# Fitting a minibinder to a YbaK-family domain

The site on this YbaK/aminoacyl-tRNA synthetase-associated domain-containing protein poses a mixed chemical problem. Hydrophobic strand residues lie among loops bearing both positive and negative charges, so a binder must cover a greasy patch while satisfying its polar rim.

Target sequence: MKVTNQIESEIKQVMESLSITYSWIDVDPDFADTENFCQKYNYPMDKSGNTILVASKRGDKKYSACIVLATTRLDVNKKVKELMQVSRLSFANAEETTEITGMLIGGVTPVALPENLPLYIDSKVMHKDYVIIGGGSRSGKIQLDPEELLKLPNARVIEGLSKS

Starting binder, 92 residues: EERDLSPEELRARVYRLIRELRRAARALADDDDPNGGVSAAAARRKLERIADRLQEMVESGEDDLYDILQWFKQEVLVAPGLDFLYNLLENP

Predicted starting complex, target first:
């Protein structure tokens, strides 16, 4: 697992190399949880995005990353299963997530993920005027226009990726 | 697998999780650092919030019990400082 300043530098470097326009928000790690972050820093909950890894449970091991609004639940057992074309699926566990991303749990970001990892973005995310996503650590978050996410490799917008 | 559990077994698992979360919240000492850089107070608040939402969902009856368990896993896996709960994600 990478140290905090190393992962933050890599995230910023990737965004700059992709010409992603963003604002970095410095965060007290004690307030990195989305609800606490929004209350302390005065942001609305429904403009925060969670990045969640999903893993196949049968056959060859397959993964994908999904971005949904923090106020919604990922439809892992129907929609993502269809997208990945697997018979059984679950959330990637904490060890798998850390190994694949090099990031701290609670700070996972879609930026700088492996290029062969599919990235599914719920269409509700794309409807916001801005979103705040993880910065790879617990000490920073990224604010950006959701259209900037389409500059990431393997990004696809998916209708119905989340449930209320 | 959780998918194969009866409604009764799923409901029992949800109530067990609620109890374990509340027990864990009560057990955190103020000076503990359960996962480096996240205070016991922050972790306690998150545990209580998750337990309360699980209880609301199971009591409302509006959600499929299996989906409630998936929501629990999502909340633990996106939240900082809850590493000590990862064994609950593997099921009892």
């Amino acid at each position: 697992m990478k140290v905090t300043n190393q992962i933050e530098s890599e995230i910023k470097q990737v965004m700059e190399s992709l010409s992603i326009t963003y604002s970095w928000i410095d965060v007290d790690p004690d307030f990195a949880d989305t609800e606490n972050f929004c209350q302390k820093y005065n942001y609305p909950m429904d403009k925060s995005g969670n990045t969640i890894l999903v893993a196949s449970k049968r056959g060859d091991k397959k993964y994908s990353a999904c971005i949904v609004l923090a106020t919604t639940r990922l439809d892992v057992n129907k929609k993502v299963k269809e997208l990945m074309q697997v018979s059984r699926l679950s959330f990637a566990n904490a060890e798998e997530t850390t190994e694949i991303t090099g990031m701290l749990i609670g700070g996972v970001t879609p930026v700088a993920l492996p290029e062969n990892l599919p990235l599914y973005i719920d269409s509700k995310v794309m409807h916001k005027d801005y979103v705040i996503i993880g910065g790879g650590s617990r000490s920073g978050k990224i604010q950006l226009d959701p259209e900037e996410l389409l500059k990431l490799p393997n990004a696809r917008v998916i209708e119905g990726l989340s449930k209320s | 697998e959780e998918r194969d559990l009866s409604p009764e077994e799923l409901r029992a698992r949800v109530y067990r999780l609620i109890r374990e979360l509340r027990r864990a919240a009560r057990a955190l000492a103020d000076d503990d650092d359960p996962n480096g850089g996240v205070s016991a107070a922050a972790a306690r608040r998150k545990l209580e919030r998750i337990a309360d939402r699980l209880q609301e969902m199971v009591e409302s009856g509006e959600d499929d019990l299996y989906d409630i368990l998936q929501w629990f896993k999502q909340e633990v896996l996106v939240a900082p400082g809850l590493d000590f709960l990862y064994n609950l994600l593997e099921n009892p």

All structures and binding effects here are predictions from modelled interfaces, not measurements. Every swap is made in the binder, and each mutant is compared with the parent, the best design so far.

## 1. Positions 42, 71 and 81

If the binder takes phenylalanine in place of Ala42, tyrosine in place of Trp71 and threonine in place of Gly81, its complex is predicted to form more readily. Phe42 covers target Asp33, Glu35 and Asn36, beyond alanine's reach, while Thr81 hydrogen-bonds to target Asp33. Tyr71 keeps the packing against target Arg73. The added contacts plausibly help, though no swap is isolated. This mutant becomes the parent.

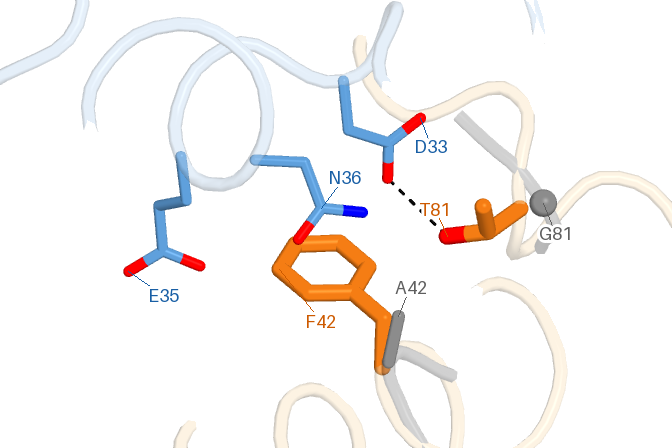
Phenylalanine in place of Ala42 and threonine in place of Gly81 near target Asp33, Glu35 and Asn36, with the old binder overlaid on the new pose (old side chains gray, new orange, target blue). Throughout, dashed lines are the polar contacts of just the one model drawn; the text follows the consensus of the predictions, so the two can differ.

## 2. Positions 67, 70 and 73

As a result of glutamate in place of each of Asp67, Gln70 and Lys73, predicted affinity decreases. In helix 3, Glu67 keeps the salt bridge to target Lys163 but loses the hydrogen bond to target Asn77. Glu70 gives up glutamine's packing on target Val76 and Phe91, while Glu73 still rests on that ring.

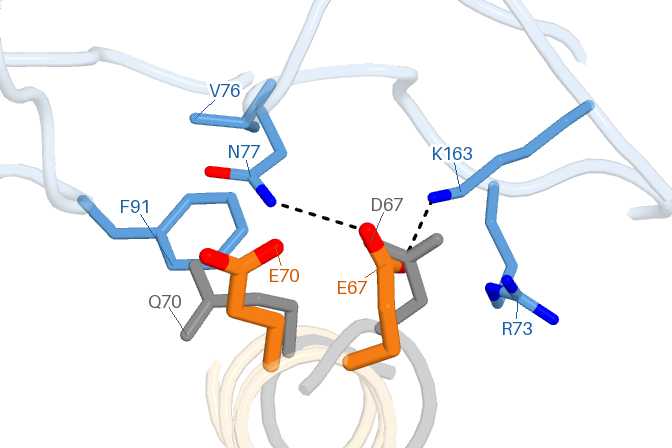
Glutamate in place of Asp67 and Gln70, with target Val76, Asn77, Phe91 and Lys163.

## 3. Positions 39 and 70

Swapping in alanine in place of Ser39 and lysine in place of Gln70 is expected to leave a much weaker binder. No reliable pose emerges, so any explanation is tentative. Ser39 only grazes target Asp30, whereas Gln70 lies against target Val76 and Phe91, where a positive charge may fit poorly.

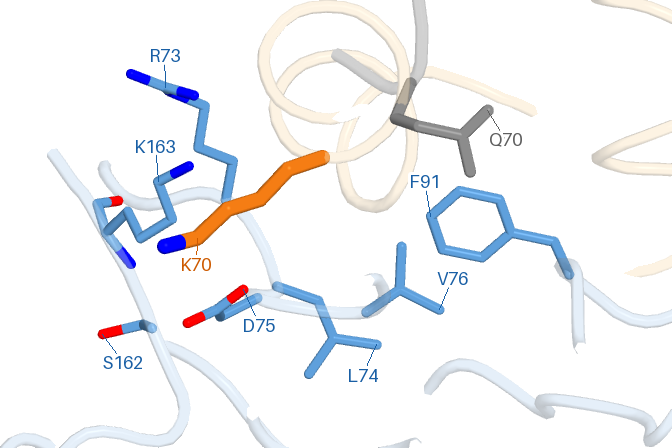
Lysine in place of Gln70, laid onto the parent's pose near target Val76 and Phe91.

## 4. Positions 57 and 86

The next mutant carries glutamate in place of Met57 and glutamine in place of Tyr86, and it is a far looser predicted binder than the parent. Its placement is also uncertain. In the parent, Met57 hardly reaches target Arg73, and Tyr86 rests on target Ala94 and Ile105. Neither swap can be singled out.

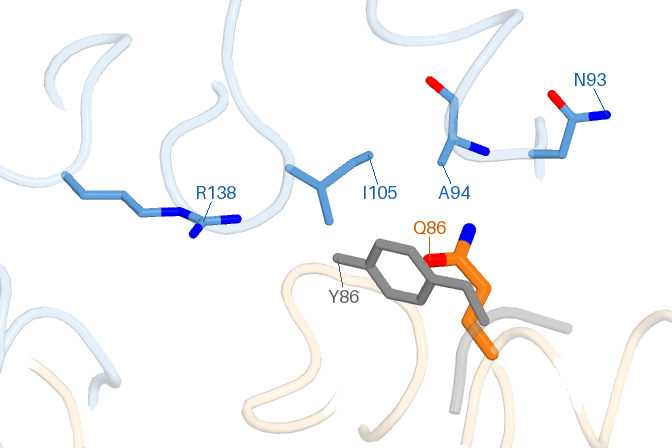
Glutamine in place of Tyr86, laid onto the parent's pose near target Ala94 and Ile105.

## 5. Positions 42 and 79

The computed consequence of tryptophan in place of Phe42 and valine in place of Ala79 is greatly weakened binding. Trp42 hydrogen-bonds to target Asn36 but no longer covers target Asp33 and Glu35, perhaps because the larger ring sits differently. Loop residue Val79, like alanine, merely brushes target Asp33.

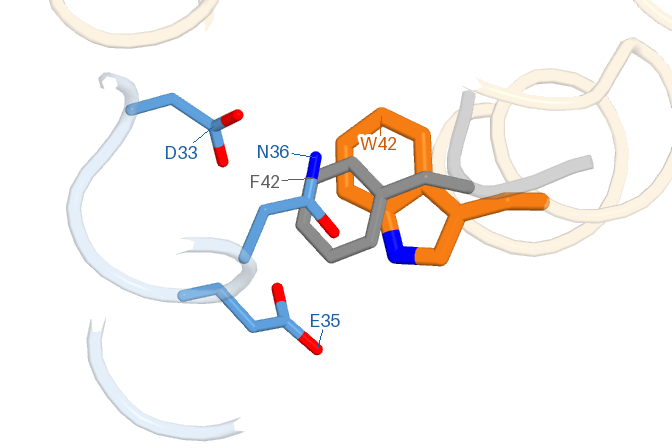
Tryptophan in place of Phe42, with target Asp33, Glu35 and Asn36.

## 6. Positions 63 and 70

With glutamate in place of Asp63 and aspartate in place of Gln70, predicted affinity is gained. Glu63 preserves the salt bridge to target Arg73. Asp70 stays against target Phe91 and hydrogen-bonds to target Asn77, suggesting that a short carboxylate suits this spot better than the longer one tried earlier. Binder Asp4 also pairs with target Arg58 and Arg88. Both swaps pass into the new parent.

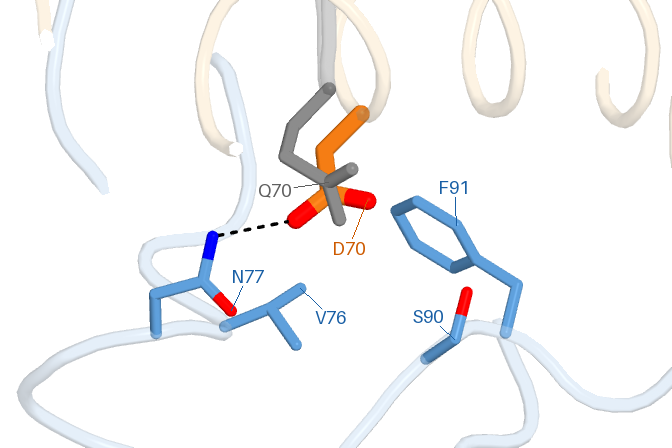
Aspartate in place of Gln70, with target Val76, Asn77 and Phe91.

## 7. Positions 46, 63 and 86

Given arginine in place of Lys46, aspartate in place of Glu63 and asparagine in place of Tyr86, the complex is predicted to form less readily. Arg46 still bridges target Asp33 and Glu35, and Asp63 pairs with target Arg73 and Lys163. Asn86 drops tyrosine's contacts with target Ile105 and Arg138, a possible cost that the salt bridges do not offset.

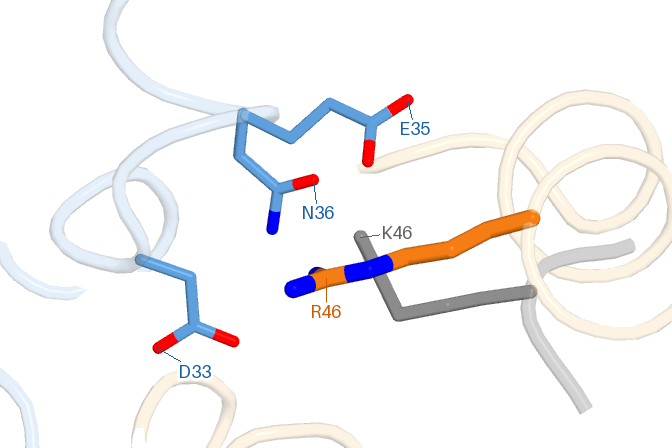
Arginine in place of Lys46, with target Asp33, Glu35 and Asn36.

## 8. Positions 73 and 79

As a result of leucine in place of Lys73 and lysine in place of Ala79, modelled affinity falls sharply. Leu73 packs against target Phe91 but cannot replace lysine's hydrogen bond to target Ser90. Lys79 presses on target Asp33 without a salt bridge, and binder Thr81 loses its backbone hydrogen bond there, which may reflect crowding.

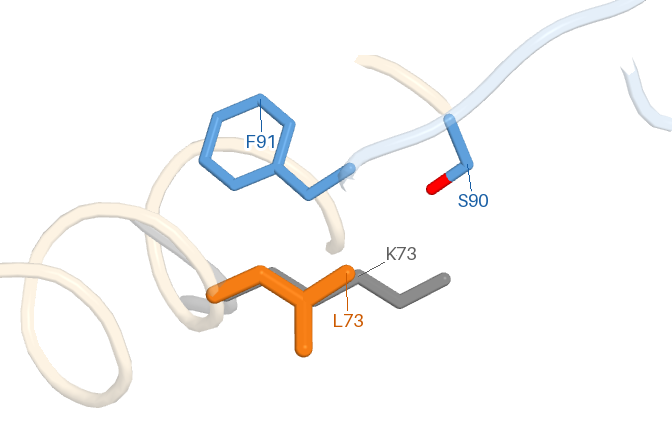
Leucine in place of Lys73, with target Ser90 and Phe91.

## 9. Positions 63 and 83

Introducing leucine in place of Glu63 and serine in place of Asp83 should leave a weaker binder, by prediction. Each swap removes a salt bridge, to target Arg73 and Arg138 respectively. Neither new residue finds a lasting contact in exchange, which probably explains the decline.

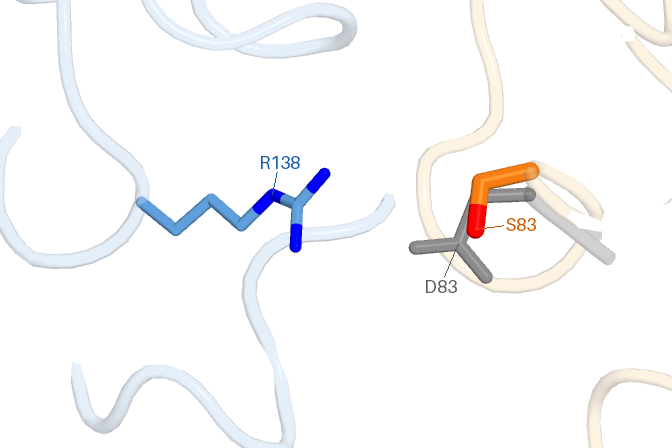
Serine in place of Asp83, with target Arg138.

## 10. Positions 4 and 90

Here the swaps are proline in place of Asp4 and lysine in place of Glu90, and the mutant is a looser predicted binder than the parent. Proline cannot sustain the N-terminal loop's salt bridges to target Arg58 and Arg88. In helix 4, Lys90 loses glutamate's packing against target Asn93.

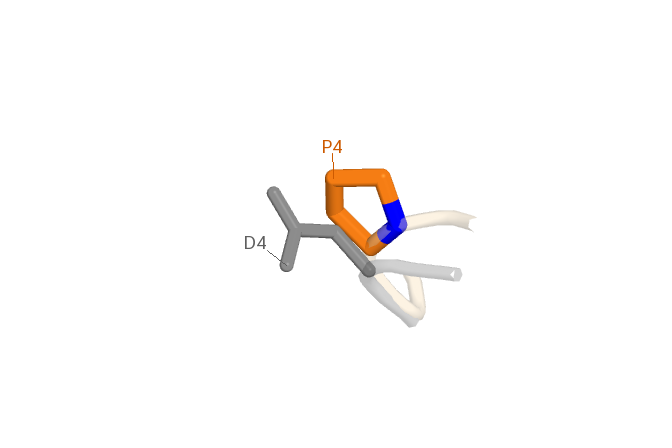
Proline in place of Asp4, with the old binder overlaid on the new pose and no target residue near enough to draw.

## 11. Positions 2 and 67

The expected consequence of asparagine in place of Glu2 and tyrosine in place of Asp67 is severely weakened binding. Asn2 loses a backbone hydrogen bond to target Arg58. Tyr67 lies against target Arg73 and Lys163, hydrogen-bonding to the arginine, but forfeits the Lys163 salt bridge and the bond to target Asn77. A compact acid seems better matched here.

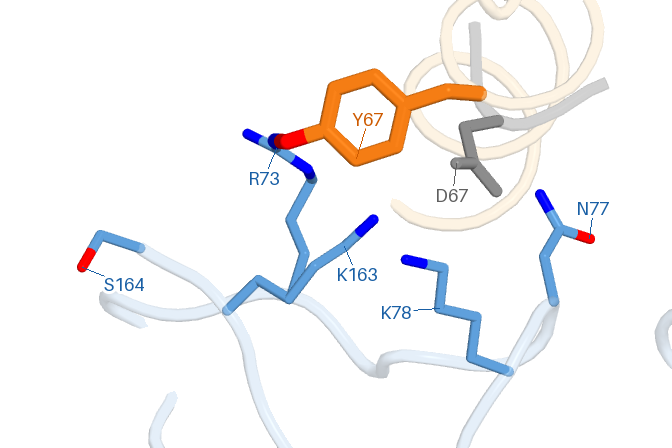
Tyrosine in place of Asp67, with target Arg73, Asn77 and Lys163.

## 12. Positions 2 and 46

With proline in place of Glu2 and leucine in place of Lys46, much predicted affinity is lost. Pro2 lets go of target Arg58. In helix 2, Leu46 leaves target Asp33 and Glu35 without lysine's salt bridges, and a hydrocarbon offers those carboxylates little in return.

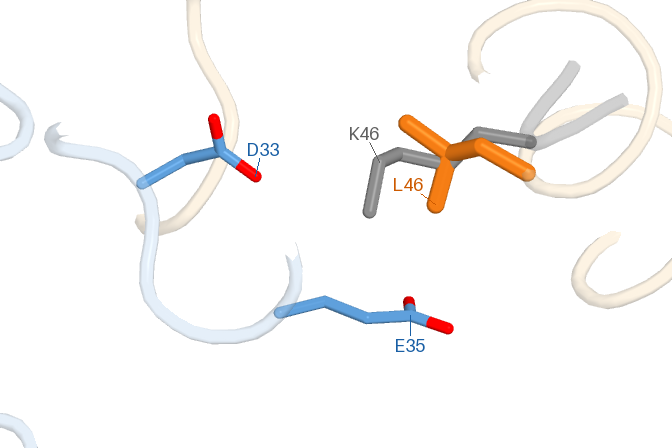
Leucine in place of Lys46, with target Asp33 and Glu35.

## 13. Positions 3 and 74

If the binder takes tyrosine in place of Arg3 and isoleucine in place of Gln74, the modelled complex forms far less readily. Tyr3 adds contacts with target Lys57, Arg88 and Leu89. Ile74 retains packing on target Ile52 and Phe91 but loses glutamine's hydrogen bonds to the backbone of target Thr72 and Leu74. Leaving backbone groups unpaired beside a greasy patch may be costly.

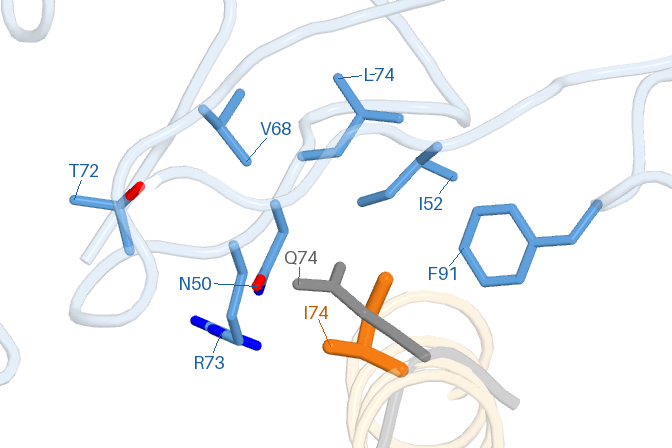
Isoleucine in place of Gln74, with target Ile52, Thr72, Leu74 and Phe91.

## 14. Positions 63, 66 and 83

As a result of tyrosine in place of Glu63, asparagine in place of Tyr66 and glutamate in place of Asp83, predicted affinity drops steeply. The salt bridges from these positions to target Arg73 and Arg138 disappear, as does Tyr66's packing on target Arg88. The damage may be cumulative.

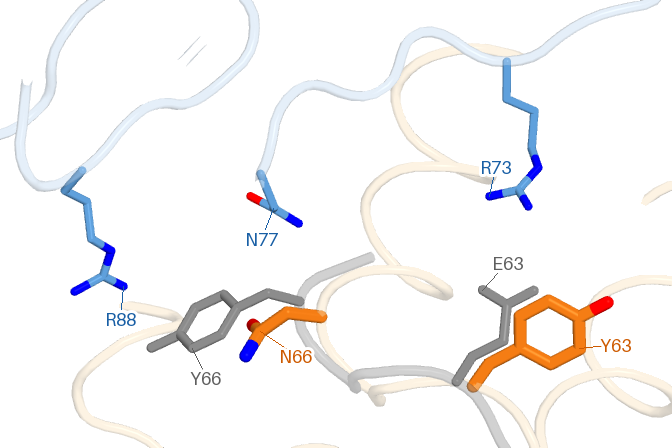
Tyrosine in place of Glu63 and asparagine in place of Tyr66, with target Arg73, Asn77 and Arg88.

## 15. Positions 42 and 63

Swapping in histidine in place of Phe42 and aspartate in place of Glu63 is expected to leave a weaker binder. Phe42 only skims target Phe31 in this parent, whereas His42 hydrogen-bonds to target Asn36. Asp63 still pairs with target Arg73. Binder Asp67 loses a backbone hydrogen bond to that arginine, but the contacts offer no clear explanation.

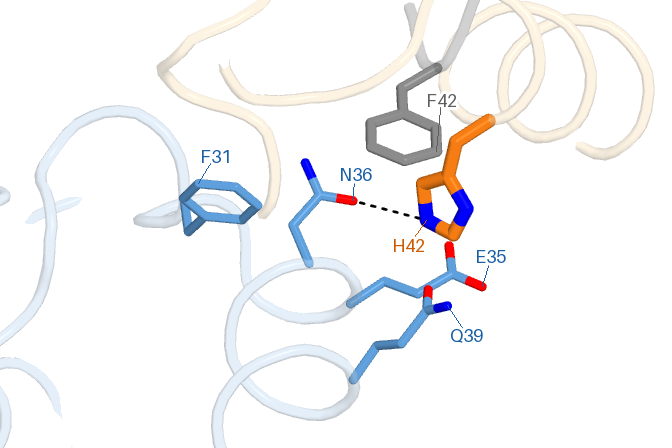
Histidine in place of Phe42, with target Phe31 and Asn36.

## 16. Positions 83 and 86

This mutant has glutamate in place of Asp83 and aspartate in place of Tyr86, and its predicted binding is about as tight as the parent's. Glu83 keeps the salt bridge to target Arg138, while Asp86 gives up tyrosine's contacts with target Ile105 and Arg138. Tyr86 thus appears dispensable in this combination, and the parent stays unchanged.

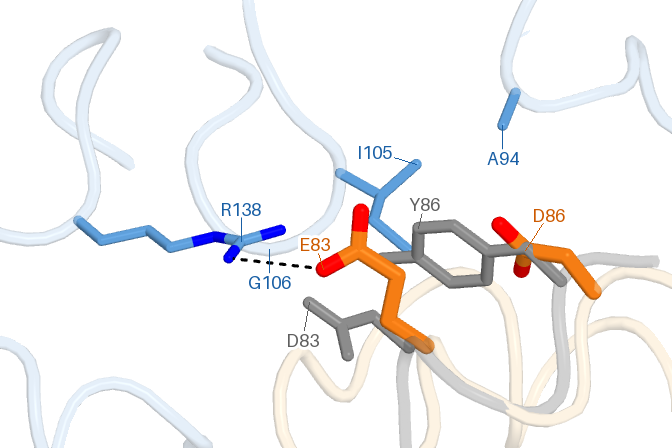
Glutamate in place of Asp83 and aspartate in place of Tyr86, with target Ala94, Ile105 and Arg138.

## 17. Positions 83 and 86

The computed consequence of tyrosine in place of Asp83 and tryptophan in place of Tyr86 is strengthened binding. Tyr83 trades the salt bridge to target Arg138 for packing on target Ala94 and Ile105, plus a hydrogen bond to the Ala94 backbone. Trp86 settles against target Asn93. Unlike serine earlier, tyrosine replaces the lost bridge with new contacts, which may explain the gain. Both swaps are kept.

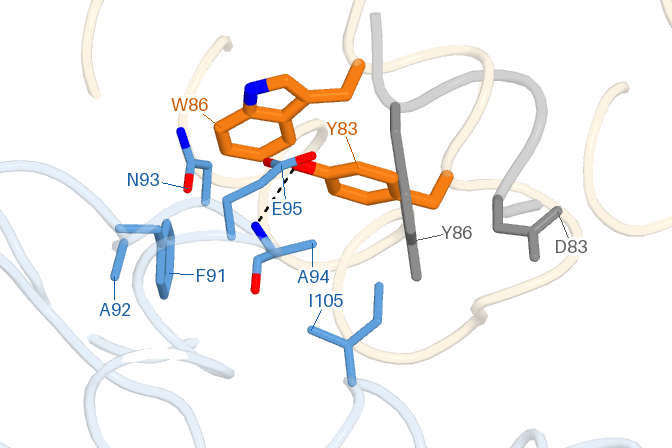
Tyrosine in place of Asp83 and tryptophan in place of Tyr86 near target Asn93, Ala94 and Ile105, with the old binder overlaid on the new pose.

## What this target wants

Mutant 17 is the best design overall, with a confidently modelled interface and predicted binding far stronger than the starting binder's.

Final sequence: EERDLSPEELRARVYRLIRELRRAARALADDDDPNGGVSAAFARRKLERIADRLQEMVESGEEDLYDILDYFKQEVLVAPTLYFLWNLLENP

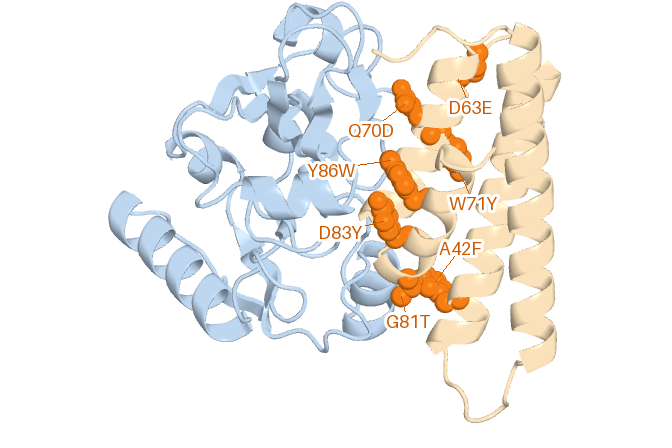
The final complex, with the target pale blue, the binder pale orange and side chains changed from the start as orange spheres.

The predictions favor a helix 3 that combines packing with hydrogen bonds. Binder Leu77 and Val78 cover target Phe91 and Ile52, while binder Gln74 reaches the target backbone and binder Lys73 bonds to target Ser90. Short acids at binder positions 67 and 70 meet target Asn77.

Around the rim, they favor complementary charge: binder Asp4 for target Arg58 and Arg88, binder Glu63 for target Arg73, and binder Lys46 and Arg49 for target Asp33 and Glu35. Phenylalanine at binder position 42 and threonine at 81 also suit that acidic region, while aromatics at 83 and 86 cover target Ala94, Ile105 and Asn93.

They disfavor enlarging binder Ala79, removing charges without adding contacts, and replacing binder Lys46, Lys73 or Gln74 with purely hydrophobic side chains. Because every mutant combines swaps, these single-position preferences remain inferences.